# Mutating a minibinder against a Fusarium phasin domain-containing protein

The target was a phasin domain-containing protein from Fusarium.

Target sequence: MASSNKSNRAASTARDFNNTLSSIPAFEAMRFTANYARIAQAELQNCVYQELMVAVKEAANLLPDTFDEWPAEAEEINTRMEEKLKDFDKLAGGFKKFVENARVAAKSQR

Starting binder: MKEKKILKKLIKKVKKLAKKYSKEAIEFALDVLEEAIENDYDEDEFFDLLEEKAKEVEKIPSEKKEDILKLLQQVGYMATYLIIFEGDEDD

Backbone model:
């Protein structure tokens, strides 16, 4: 929904009363990322799924430690993958977020 | 289920982090992982458990809560990595 509905009911109540939001963005990113991979594996043909996983690693390796915008070479990978994902509502538009979150997850292994 | 394999790997990884995190944080994280194994939680239930435990820890009025929260976040991201990149057995 529109944020006004959340603000009027759920967000206003939760934030005003308990101020417990310090960890929530991280867990939301984790859920998004795990769900994205699960949906991709379930819905994509296996060859497209394997291409996606390779593309995630390629794009992640092209991203500098800090950045405002994706570098052009990584952006080309995003364009290629989004074309293949465009008909999958739960995956379309999410490739960049998935790559960025997967990179955070990879760094946590150290 | 493959979730148990991931949870057991997470236990090993958390034990290796004992020098980085307080004993209290390590014990807390291991207890969370054990609960998930004992109850045969799937991925969604595991992340629900992590988030629930983080919310409980946020209420602790001490410096120890920061250490516990950081470790719970790292556990979540380690789990996410294993879920994404271990489409087969991770050898």

Every structure and outcome here was computed, and none was measured.

## E to K at position 58, Y to F at position 81

On binder helix 3, E58 hydrogen-bonded to target S23, while Y81 on helix 4 lay against target A105, A106 and Q109. The variant came out behind the starting design in the prediction. K58 only grazed S23, and F81 kept the same neighbours. Either the lost bond or the missing hydroxyl could have been responsible.

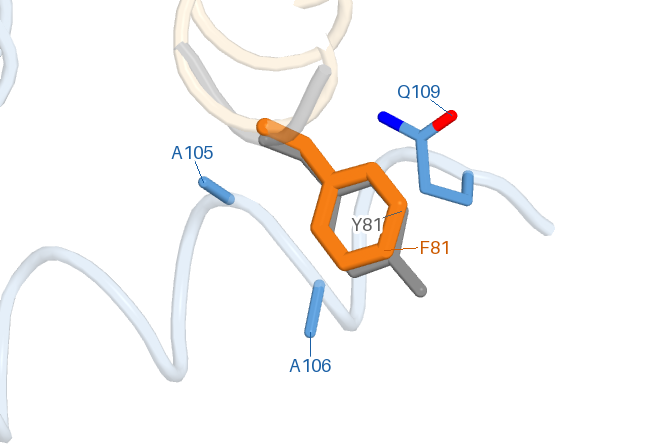
Y to F at position 81, with the old side chain gray, the new one orange and target A105, A106 and Q109 blue. Each close-up shows one of several predicted models, with close polar atoms joined by dashes; the text counts only contacts that most of the models share.

## D to G at position 44, E to K at position 58

D44, on binder helix 3, brushed target R31 and N35, and E58 bonded to target S23. The modelled interface was essentially unchanged, so the parent sequence stayed. G44 made no lasting contact, and K58 rested on target S22. Lysine seemed tolerable here, casting suspicion on the earlier mutation at 81.

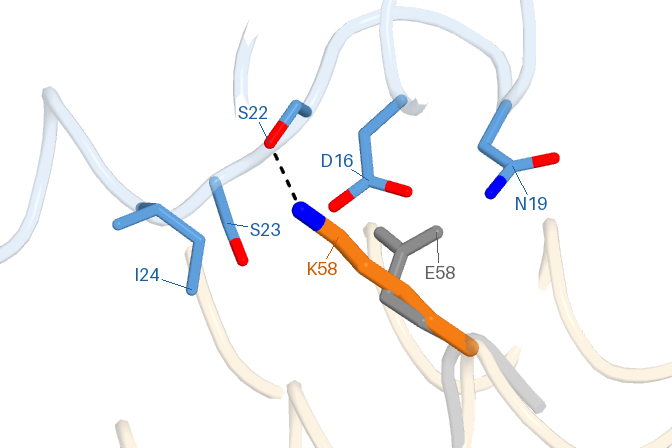
E to K at position 58 near target S22, S23 and I24, with the old binder overlaid on the new pose.

## Q to E at position 74, Y to T at position 81

On binder helix 4, Q74 hydrogen-bonded to the backbone of target S108, and Y81 covered target A105, A106 and Q109. The modelled interface deteriorated sharply. E74 lost steady contact, T81 reached only Q109, and hydrogen bonds elsewhere disappeared. Glutamate probably could not replace glutamine as a hydrogen-bond donor, nor small threonine a broad ring.

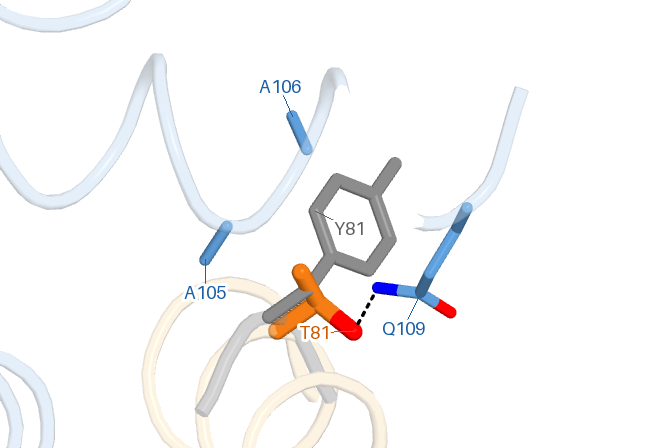
Y to T at position 81, beside target A105, A106 and Q109.

## E to D at position 43, L to V at position 50

On binder helix 3, E43 skimmed target R38 and L50 leaned on target F27. The prediction was about level, and neither mutation was kept. D43 formed a salt bridge with R38 and V50 still met F27, so the added bridge brought no evident net gain.

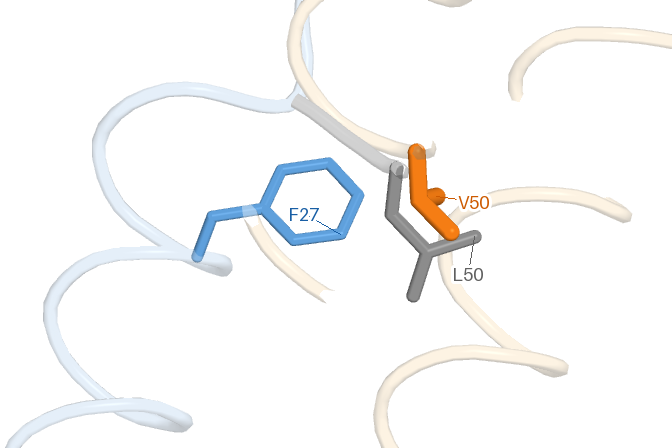
L to V at position 50, beside target F27.

## Q to K at position 73, I to V at position 84

Along binder helix 4, Q73 touched target A26, and I84 sat against target T33, F98 and A102. This variant came out ahead in the prediction and became the parent sequence. K73 additionally reached target S23, while V84 traded A102 for target A37. Lysine's reach or valine's compact fit may have helped.

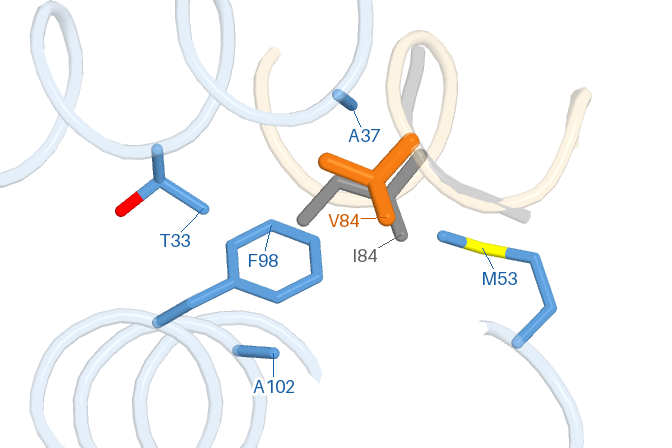
I to V at position 84, among target T33, A37, F98 and A102.

## D to E at position 48, M to E at position 78

Binder D48, on helix 3, formed a salt bridge with target R31, and M78, on helix 4, lay across target S108 and Q109. The prediction put this variant far behind. E48 kept the bridge. E78 hydrogen-bonded to Q109 but lost methionine's packing, and binder V84 left target T33 and A37. Putting a charge in place of methionine was the likelier cause.

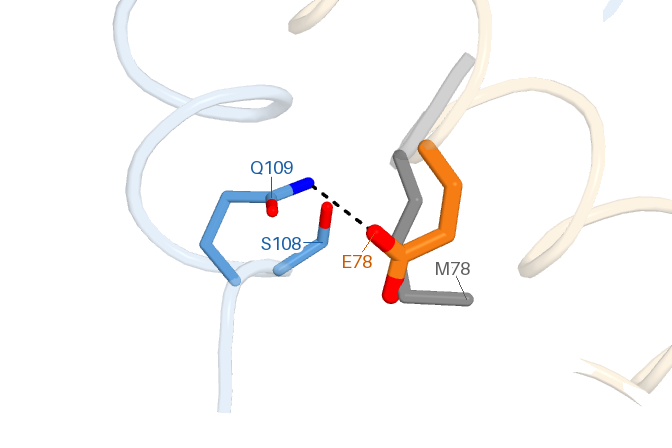
M to E at position 78, beside target S108 and Q109.

## K to E at position 73, V to I at position 84

Binder K73 touched target S23 and A26, and V84 met target T33, A37 and F98. The modelled interface deteriorated. E73 kept only A26, and I84 swapped A37 back for target A102. This supported the earlier pair of mutations without separating their effects.

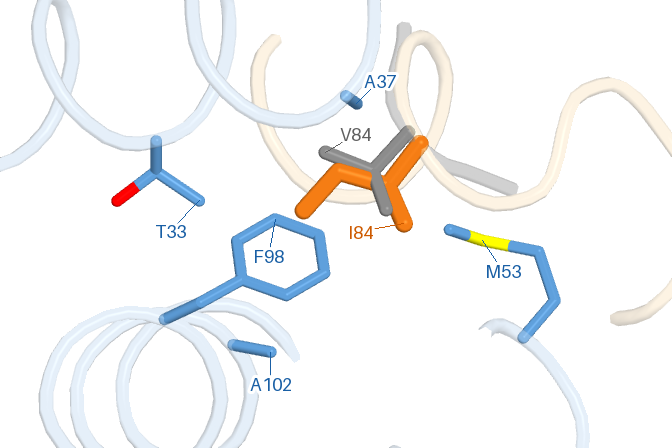
V to I at position 84, among target T33, A37, F98 and A102.

## E to Y at position 58, F to R at position 85

Binder E58 contacted target S22 and S23, while F85, on helix 4, rested against target K57 and A102. The variant fell far behind in the prediction. Y58 moved to target L21, and R85 found no stable partner. Since position 58 had tolerated lysine, losing the hydrophobic ring at 85 probably cost more.

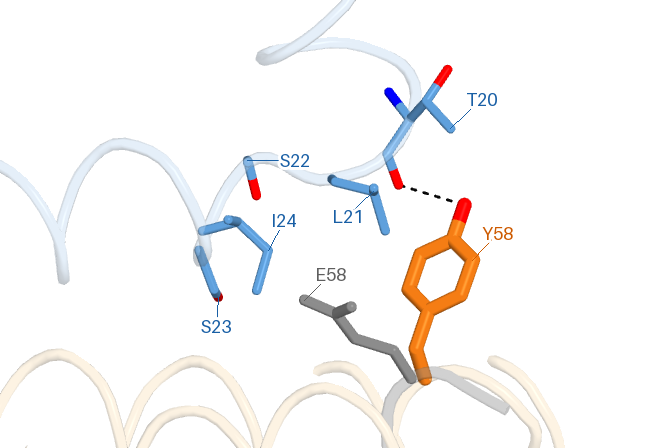
E to Y at position 58, near target L21, S22 and S23.

## F to I at position 47, S to N at position 62, I to Y at position 83

On binder helix 3, F47 pressed against target M30 and R31. Binder S62, in a loop, had no steady contact, and I83, on helix 4, touched target A34. The modelled interface improved, and all three mutations were carried forward.

I47 retained M30 and R31, while neither N62 nor Y83 engaged the target consistently, which hardly explained the gain. It may have been indirect: binder K73 gained target F27, and binder F85 exchanged target K57 for T33 and M53.

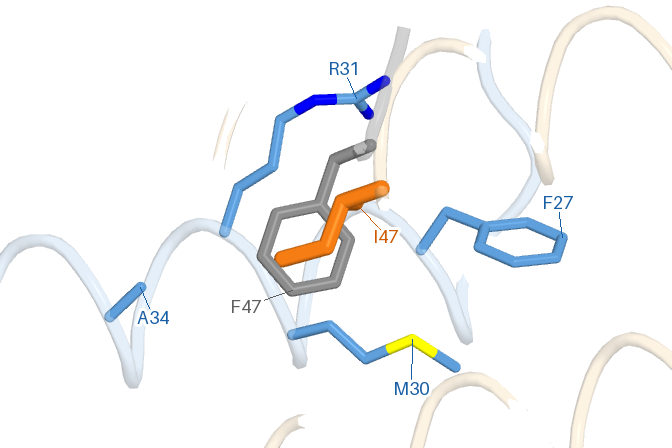
F to I at position 47, near target F27, M30, R31 and A34.

## L to V at position 50, Q to L at position 74, Y to H at position 77

Binder L50 touched target F27, Q74 bonded to target S108, and Y77, on helix 4, spanned target A26, M30, V104 and A105. The modelled interface deteriorated badly. V50 kept F27, L74 touched S108 without the bond, and H77 reached only M30 and V104. Valine had been tolerated before, so the lost bond and smaller ring were the stronger suspects.

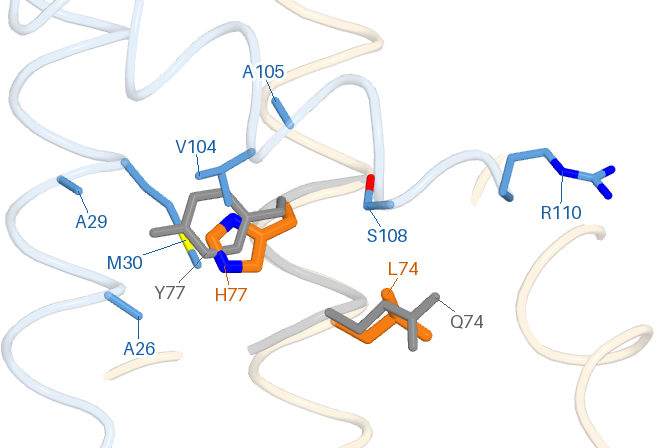
Y to H at position 77 and Q to L at position 74, near target A26, M30, V104, A105 and S108.

## E to R at position 43, Y to F at position 81

Binder E43 now rested on target A34, and Y81 still covered target A105, A106 and Q109. This pair came out behind in the prediction. Both replacements kept those contacts, but R43 sat near the likewise positive target R38. Repulsion plausibly hurt, though F81 had also featured in an earlier setback.

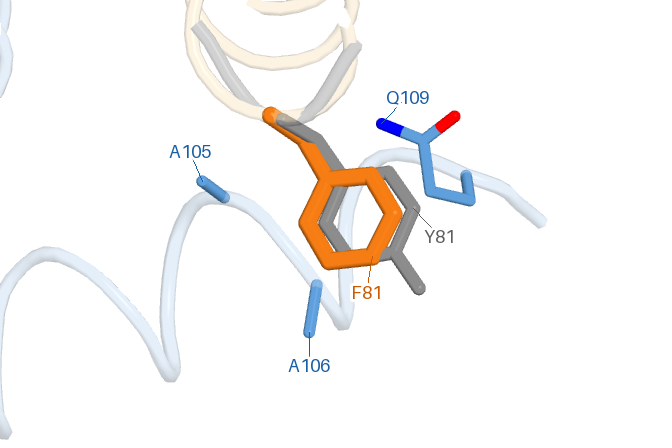
Y to F at position 81, beside target A105, A106 and Q109.

## E to Q at position 43, I to T at position 47, L to M at position 50

Along binder helix 3, E43 met target A34, I47 met target M30 and R31, and L50 met target F27. The variant landed far behind in the prediction. Q43 scarcely reached A34 and T47 lost M30. M50 kept F27, but binder K73 lost it. Thinner nonpolar packing was a likely cause.

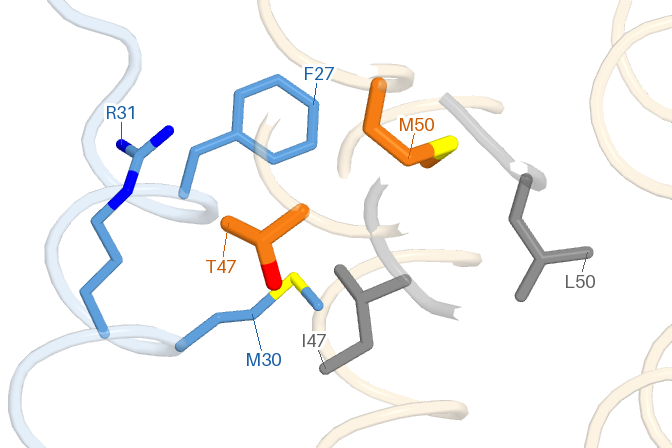
I to T at position 47 and L to M at position 50, near target F27, M30 and R31.

## E to Y at position 43, K to I at position 55

Binder E43 touched target A34, and K55, further along helix 3, hydrogen-bonded to the backbone of target S22. The modelled interface improved, making this the parent sequence. Y43 kept A34 and added a hydrogen bond to the backbone of target M30, while I55 nestled against target L21 and I24. Both the bond and the hydrophobic packing could have contributed.

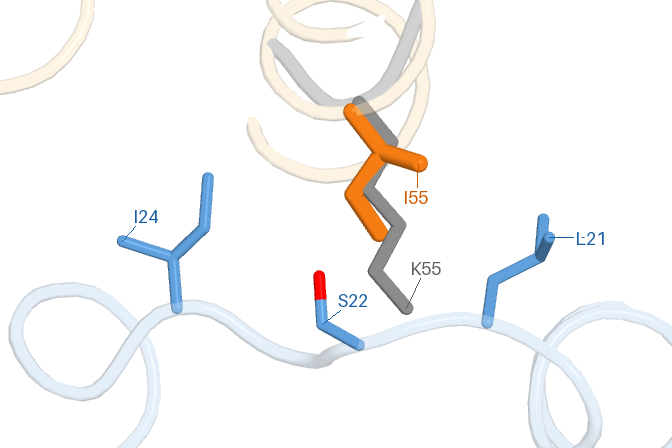
K to I at position 55 near target L21, S22 and I24, with the old binder overlaid on the new pose.

## I to N at position 55, E to L at position 58

Binder I55 lay against target L21 and I24, and E58 also touched I24. The prediction hardly moved, and the parent sequence was retained. N55 and L58 only grazed I24. That packing thus seemed dispensable, hinting that binder Y43 had mattered more in the preceding gain.

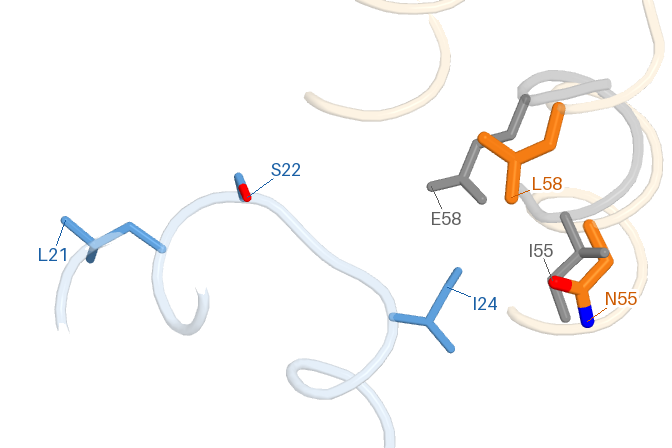
I to N at position 55 and E to L at position 58, near target L21, S22 and I24.

## E to F at position 51, T to I at position 80

Binder E51, on helix 3, formed a salt bridge with target R31, bonded to the backbone of target I24 and touched target F27. Binder T80, on helix 4, met target T33. The modelled interface deteriorated severely.

F51 kept its neighbours but neither polar interaction, and I80 added target M30. The binder shifted, and its Y43 lost the bond to M30. Extra nonpolar bulk apparently could not replace glutamate's anchoring.

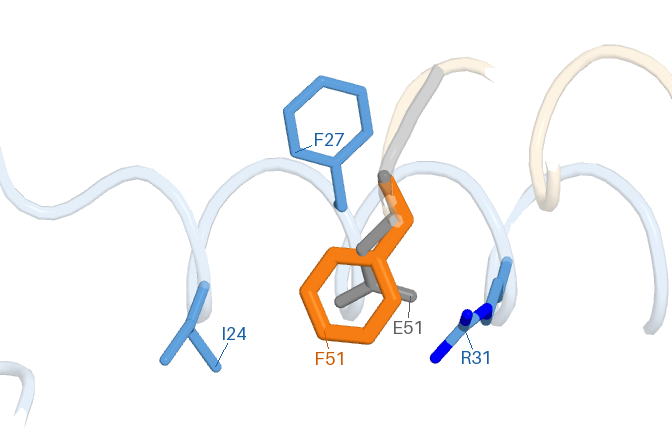
E to F at position 51 near target I24, F27 and R31, with the old binder overlaid on the new pose.

## Y to W at position 43, Q to Y at position 74

Binder Y43 and Q74 hydrogen-bonded to the target backbone at M30 and S108, respectively. The variant came out far behind in the prediction. W43 still touched target A34 but lost the bond, whereas Y74 preserved its S108 contacts. The missing hydroxyl at 43 may have mattered, as may the added bulk at either site.

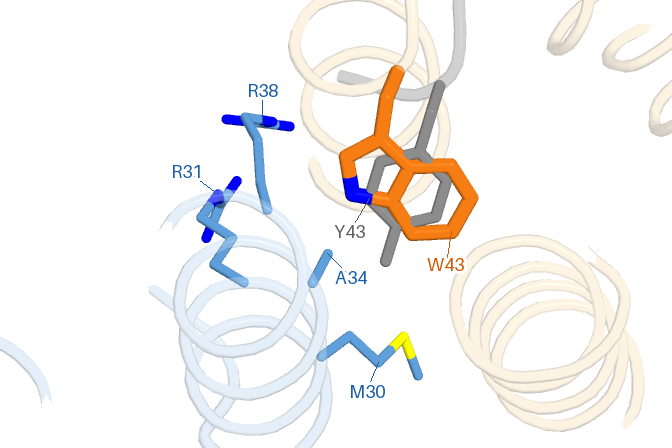
Y to W at position 43, near target M30, R31, A34 and R38.

## The final design

The best design was the variant that introduced Y43 and I55, having inherited I47, N62, K73, Y83 and V84. It came out far ahead of the start in the prediction, with a confidently modelled interface.

Final binder: MKEKKILKKLIKKVKKLAKKYSKEAIEFALDVLEEAIENDYDYDEFIDLLEEKAIEVEKIPNEKKEDILKLLKQVGYMATYLYVFEGDEDD

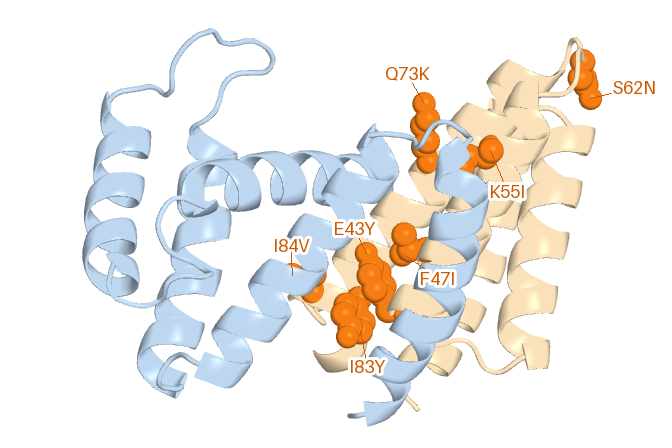
The final complex, with the target pale blue, the binder pale orange and side chains that differ from the start as orange spheres.

## What this target wants

Binder helices 3 and 4 carried the modelled interface. Mutations always came in groups, so preferences at single positions remain inferences.

On helix 3, the predictions favor tyrosine at 43 to reach the backbone of target M30, nonpolar residues at 47 and 50 around target F27, and acidic residues at 48 and 51 facing target R31. Positions 55 and 58 appear more forgiving.

On helix 4, they favor lysine at 73, glutamine at 74 and broad packing from Y77, M78 and Y81 against the target stretch from V104 to Q109. Compact valine suits 84, near target A37 and F98, and phenylalanine suits 85, near target M53.

The predictions argue against charges at 74, 78 or 85, smaller side chains at 77 or 81, arginine or tryptophan at 43, and trading the polar interactions of binder E51 for hydrophobic bulk.